The target is a thioredoxin-like fold domain-containing protein from the Parcubacteria group. Its binding site is a largely nonpolar patch of loops and adjoining helices, with acidic residues at the edges.

Target sequence: MAVVLQEISVPGCVDCARFKKLWVEKLSKEFSDAQFEEISAIEPEGQELVARHGIMASPGIVINGELFSVGPVNEKALREKLKRSSNNE

Starting binder, a 91-residue helical miniprotein: GSEREKKIFKDVEKIIEEVMKELEPSSGKEITISLAIYKFAKKYLEGNRSKESVEKTKKKMREALKKVLSEKEIEKAEKIVDEKLEKIVKQ

Computed backbone of the complex, before any changes:
């Protein structure tokens, strides 16, 4: 089962850059079947996601359509969520 | 979108990036700042530049920025936005 992770970001967001580095260098390799989408909050799709999920801080992390976190990302919590979402029974 | 819309989007992204670099706001402020600037700058670049339109949309930007920024920070952000927009339209 493929996991889709959407990061809702804004231009110049330091915590967004930190998350992208964590994803590219570490988590994408561990969860190689997961899909990553970076979506700008100022684009129409991003504005809709901000409104839909009540995202008040950047980055907003949405996993398979469910809001996971806003603001700085907790690596341990994200890893645990991804393990559950990958359905590794 | 059109090539013009894509250029406007990229130009506004660069403006927002410079404001973020200068202000270094916390993560809880960045979306509010980005959307406030985007709404004003987009209308400005689309050609809605009558005195009345610019005053109205800039006032809205300031009101939105006041929710998360001090007056000094708003002055810095406005200066960056104004300078960048002037350079873009003169090209």
């Amino acid at each position: 089962m493929a996991v889709v992770l959407q990061e809702i970001s804004v231009p110049g967001c330091v915590d967004c850059a930190r998350f992208k580095k964590l994803w590219v260098e570490k988590l994408s390799k561990e969860f190689s079947d997961a899909q990553f989408e970076e979506i700008s909050a100022i684009e129409p799709e991003g504005q809709e996601l901000v409104a839909r999920h009540g995202i008040m801080a950047s980055p907003g992390i949405v996993i398979n359509g469910e809001l996971f976190s806003v603001g700085p990302v907790n690596e341990k919590a994200l890893r645990e969520k991804l393990k559950r979402s990958s359905n590794n029974e | 979108g059109s090539e013009r819309e894509k250029k406007i989007f990229k130009d506004v992204e660069k403006i927002i990036e410079e404001v973020m670099k200068e202000l270094e706001p916390s993560s809880g402020k960045e979306i509010t700042i980005s959307l406030a600037i985007y709404k004003f700058a987009k209308k400005y670049l689309e050609g809605n530049r009558s005195k009345e339109s610019v005053e109205k949309t800039k006032k809205k930007m300031r009101e939105a920025l006041k929710k998360v920024l001090s007056e000094k920070e708003i002055e810095k952000a406005e200066k960056i936005v104004d300078e960048k927009l002037e350079k873009i339209v003169k090209q």

The binder's first helix lies against target residues Pro11, Gly12, Ile42 and Glu43. Its second runs past Val10, Cys13, Ile42, Gln47, Val50 and the Ile55 to Ser58 loop. All structures and all gains or losses in binding here are computed, with no experimental confirmation. Substitutions always refer to the binder, and each mutant is compared with the current lead, initially the starting design.

K39A shortens a second-helix lysine that has no lasting contact with the target. It is predicted to be tolerated. Alanine makes no contact either, which probably explains the indifference, and the lead keeps Lys39.

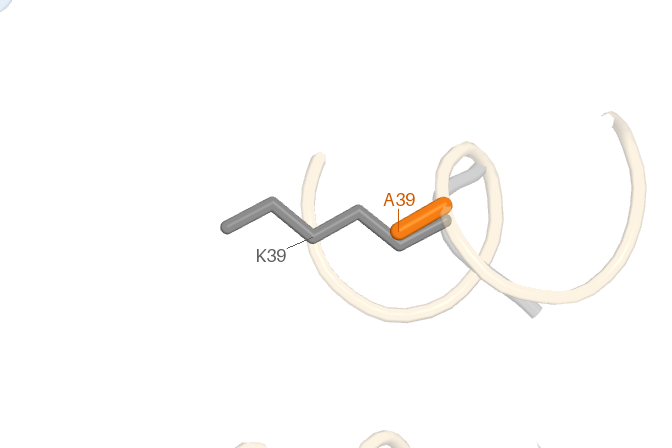
K39A, with no target residue near enough to draw; close-ups show old side chains in gray, new ones in orange and target residues in blue. Here and below, any dashes link polar atoms that lie close in one sampled model; some don't hold up in repeat predictions, and the text doesn't count them.

F9M, I31V and V68I come together. Phe9 rests on the target's Ile42 and Glu43, Ile31 sits against Val50, Ile55, Ala57 and Ser58, and Val68, in the third helix, is off the interface. The combination is predicted to be advantageous and becomes the current lead. Met9 keeps Ile42, Val31 meets Val50, Met56 and Ala57, and Ile68 stays clear of the target. The binder's Glu13 also ends up near the like-charged Glu43. Slimmer hydrophobic side chains may seat better, but no single substitution can be credited.

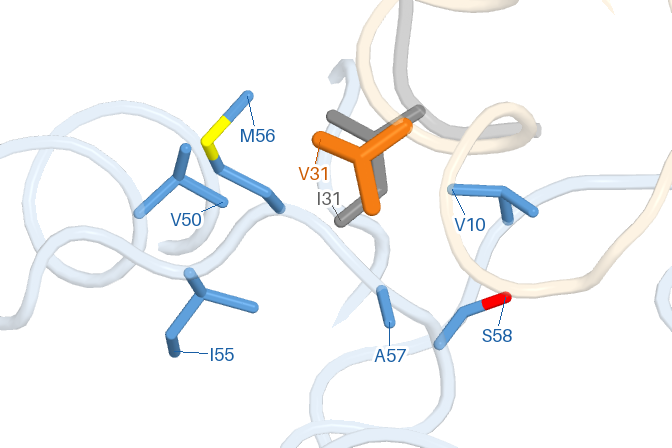
I31V beside target Val10, Val50 and Ile55 to Ser58.

M9E puts an acid in place of the methionine lying on target Ile42. The prediction is that this is damaging. Glu9 holds no stable contact, plausibly because a carboxylate suits neither greasy Ile42 nor acidic Glu43. Met9 stays.

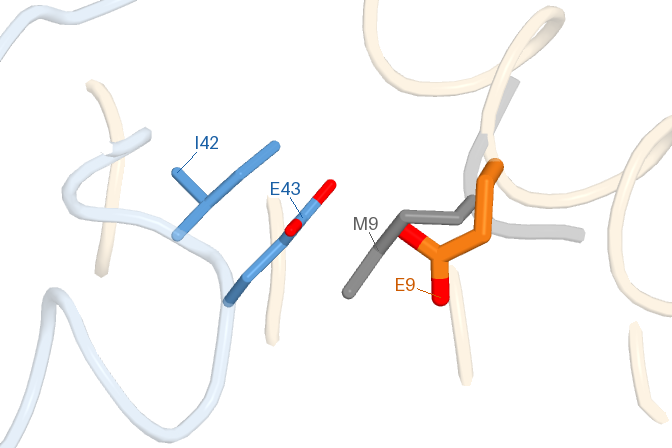
M9E near target Ile42 and Glu43.

The next mutant combines M9S, E30S and V31G. On the target, Met9 covers Ile42, Glu30 touches Cys13 and hydrogen-bonds to Ser58, and Val31 contacts Val50, Met56 and Ala57. This set is predicted to be severely damaging and is dropped. No reliable binding arrangement emerges. Stripping side chains from both helices probably removes too much interface, though the blame cannot be divided.

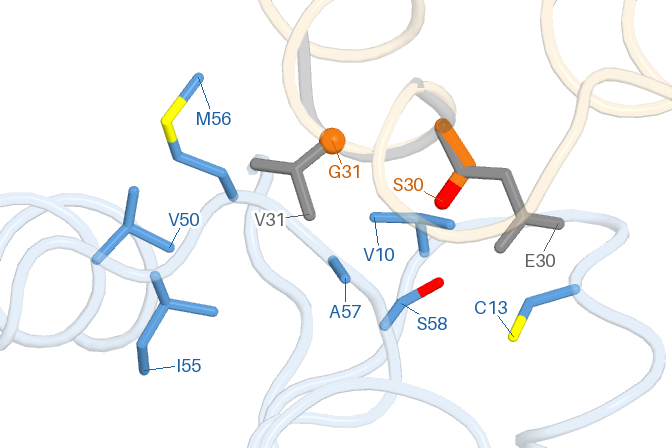
V31G and E30S overlaid on the lead's pose, with target Val10, Cys13, Val50 and Ile55 to Ser58.

V12W enlarges a first-helix valine that only grazes target Ile42. Predicted to be highly damaging, it is also discarded. The complex can no longer be modelled with confidence, perhaps because the indole has no room and disturbs the binder's helices or their approach to the target.

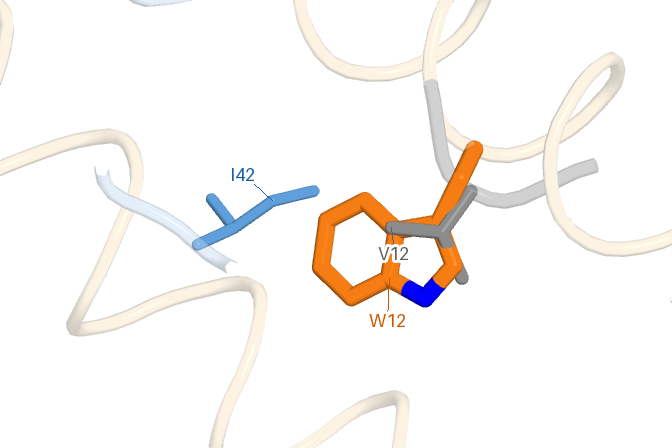
V12W next to target Ile42.

M9W tries a large aromatic where methionine meets target Ile42. It is predicted to be damaging, so Met9 remains. Trp9 reaches both Ile42 and Glu43, so lost contact is not the explanation. A rigid, bulky ring may simply fit less well than a flexible chain.

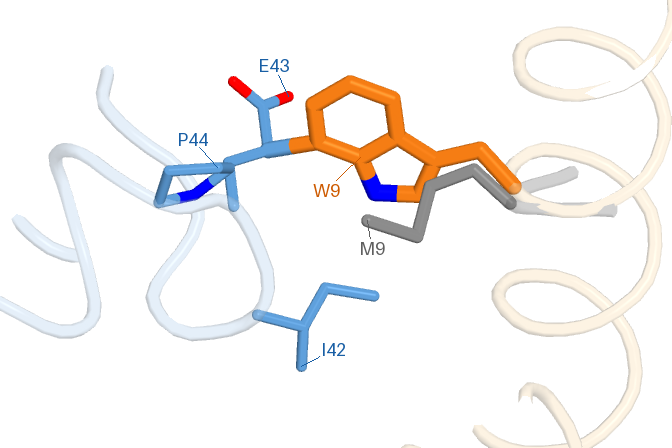
M9W with target Ile42, Glu43 and Pro44.

M20F alters the first-helix methionine resting on target Gly12. This substitution is predicted to be damaging and is not kept. Phe20 spreads over Val10, Pro11 and Gly12, but touching more need not mean fitting better, and the ring may crowd this loop.

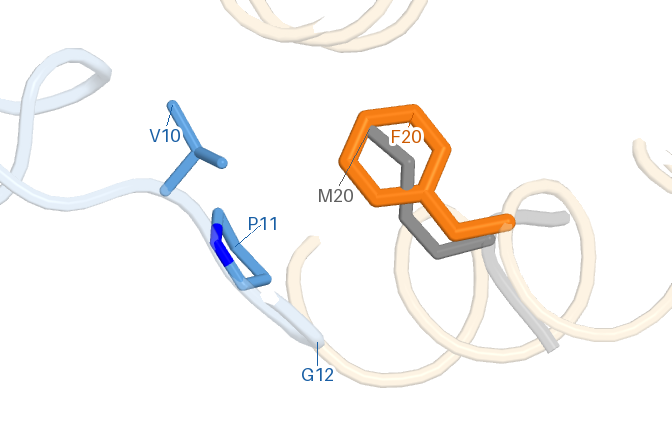
M20F against target Val10, Pro11 and Gly12.

M20S swaps that same methionine over Gly12 for a small polar residue. Here the change is predicted to be tolerated, and the lead is unchanged. Ser20 merely brushes Pro11 and Gly12. Taken with the phenylalanine result, this suggests that position 20 contributes little but can get in the way.

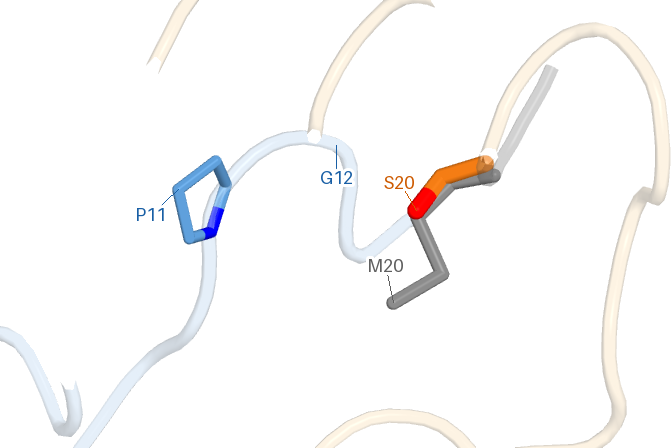
M20S by target Pro11 and Gly12.

E13P replaces the glutamate that lies on target Pro11 and close to Glu43. The proline is predicted to be tolerated, without displacing the lead. Pro13 contacts Pro11 and Ile42 and removes the like-charge pairing. Those benefits might be offset by the strain proline usually puts on a helix.

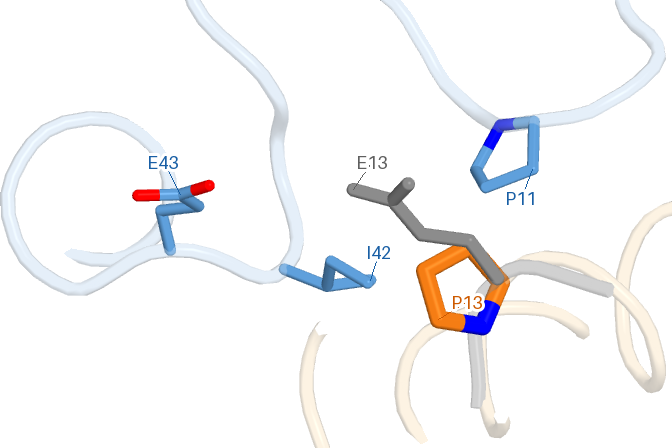
E13P among target Pro11, Ile42 and Glu43.

S27T adds a methyl group near the start of the second helix, where Ser27 lightly touches target Asp15, Met56 to Ser58, Gly71 and Pro72. It is predicted to be neutral, so serine stays. Thr27 skims Ala57, Gly71 and Pro72, while the binder's Glu30 now sits near the target's Asp15, another acid. The two small hydroxyl side chains appear interchangeable.

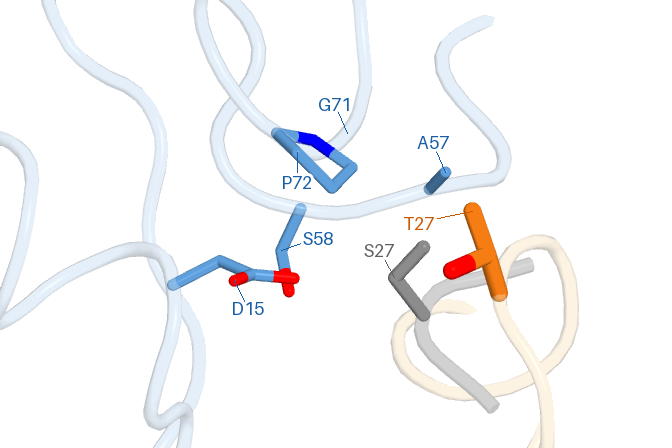
S27T with target Asp15, Ala57, Ser58, Gly71 and Pro72.

E17Y changes a first-helix glutamate lying against target Pro11 and Gly12. Tyrosine is predicted to be tolerated but is not adopted. It touches the same residues, so the ring apparently finds nothing extra to grip.

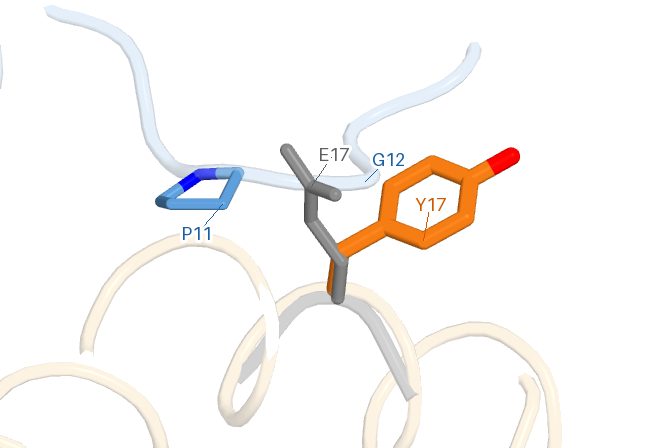
E17Y over target Pro11 and Gly12.

L35G removes the second-helix side chain that sits against target Ile42 and Gln47. The loss is predicted to be very damaging, and Leu35 is retained. The mutant has no dependable docked structure. Glycine probably both leaves a hydrophobic gap and loosens the helix.

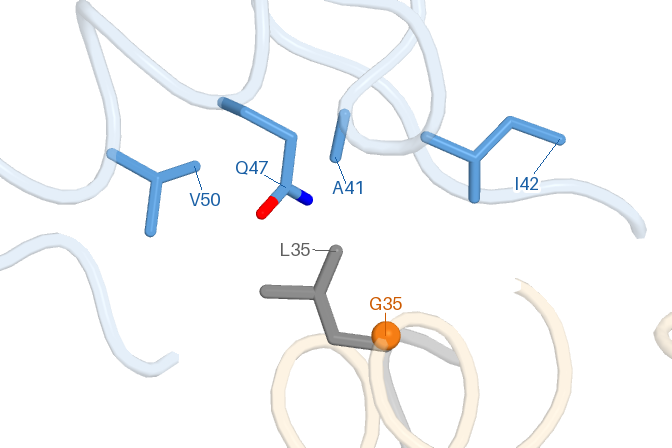
L35G facing target Ala41, Ile42, Gln47 and Val50.

I16T, E17A and Y38F are made at once. Ile16 bridges the target's Pro11 and Ile42, Glu17 touches Pro11 and Gly12, and Tyr38 leans on Ile42. Together they are predicted to be damaging and are set aside. Thr16 and Ala17 each keep only Pro11, while Phe38 still meets Ile42. Losing the hydrophobic bridge at position 16 is a plausible cause, but it is not tested alone.

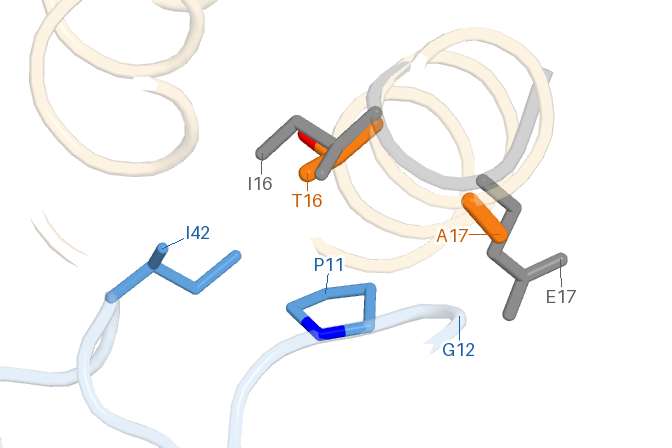
E17A and I16T with target Pro11, Gly12 and Ile42.

G28S gives a side chain to a second-helix glycine in glancing contact with target Met56 and Ala57. It is predicted to be advantageous, and this mutant becomes the current lead. Ser28 touches the same residues just as lightly, so contacts do not explain the gain. Serine may steady the backbone near the start of the helix.

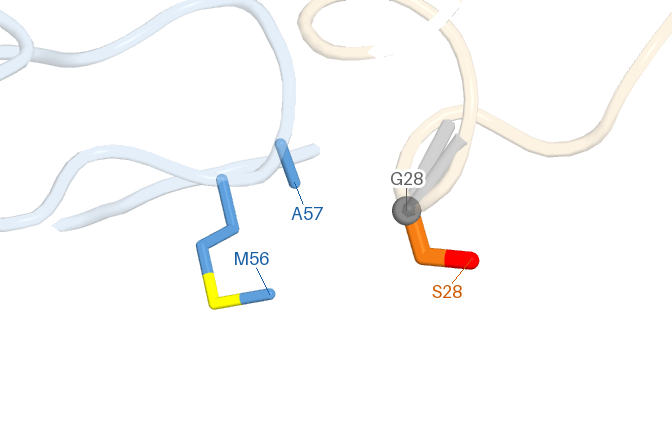
G28S beside target Met56 and Ala57.

E13L, S27M and S28Y follow as one mutant. Glu13 lies on target Pro11 near Glu43, Ser27 makes a backbone-to-backbone hydrogen bond with Ser58, and Ser28 grazes Met56 and Ala57. The trio is predicted to be strongly damaging and is not carried forward. Its placement on the target becomes uncertain. Bulk at 27 and 28 could push the backbones apart, although Leu13 may also contribute.

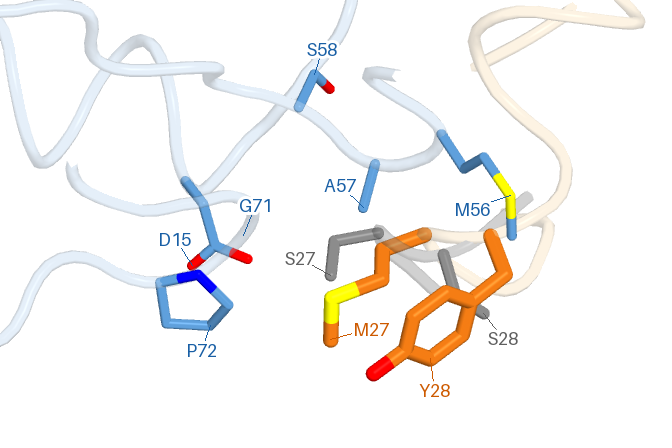
S27M and S28Y with target Asp15, Met56 to Ser58, Gly71 and Pro72.

E30Q neutralizes the second-helix glutamate that touches target Cys13 and hydrogen-bonds to Ser58. The amide is predicted to be advantageous and joins the lead. Gln30 keeps the Ser58 hydrogen bond, though the Cys13 contact lapses. The likely benefit is retaining that polar link without a negative charge in the neighborhood of the target's Asp15.

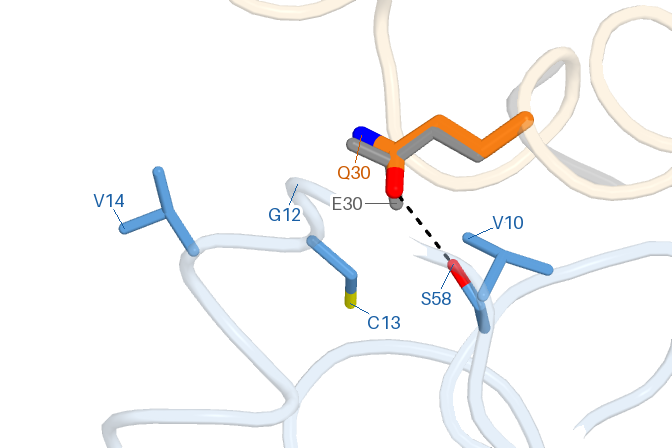
E30Q among target Val10, Gly12, Cys13, Val14 and Ser58.

That mutant is the best overall, carrying F9M, G28S, E30Q, I31V and V68I. It is predicted to be a large improvement on the start, with a confidently modelled interface.

Final sequence: GSEREKKIMKDVEKIIEEVMKELEPSSSKQVTISLAIYKFAKKYLEGNRSKESVEKTKKKMREALKKILSEKEIEKAEKIVDEKLEKIVKQ

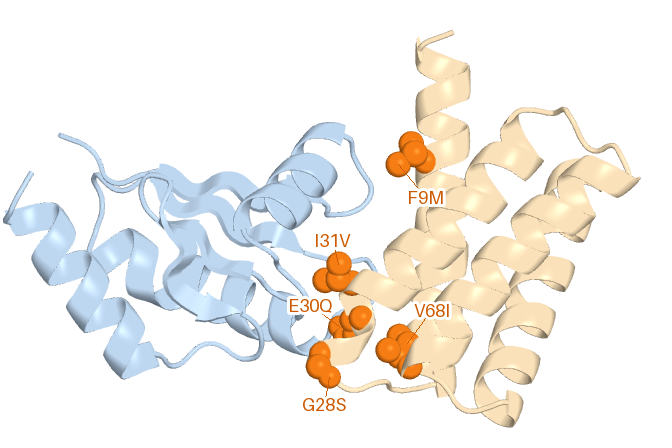
The final complex, with the target pale blue, the binder pale orange and side chains that differ from the start as orange spheres.

For this target, the predictions favor medium-sized hydrophobic side chains around its Ile42. Binder Leu35 has the clearest support, and Met9 does better than either an acid or tryptophan. Ile16 and Tyr38 complete that cluster, Val31 covers the target's Val50, Met56 and Ala57, and Ser34 rests on Val10, though none of these is tested alone.

At the target's Ser58 loop, the predictions favor a small residue at binder position 27 for the backbone hydrogen bond, serine over glycine at 28, and a neutral amide at 30. Positions 13, 17 and 39 accept the single substitutions tried, and 20 can shrink. They argue against large aromatics at 12 and 20, glycine at 35, trimming several interface side chains at once and, less certainly, bulk at 27 and 28.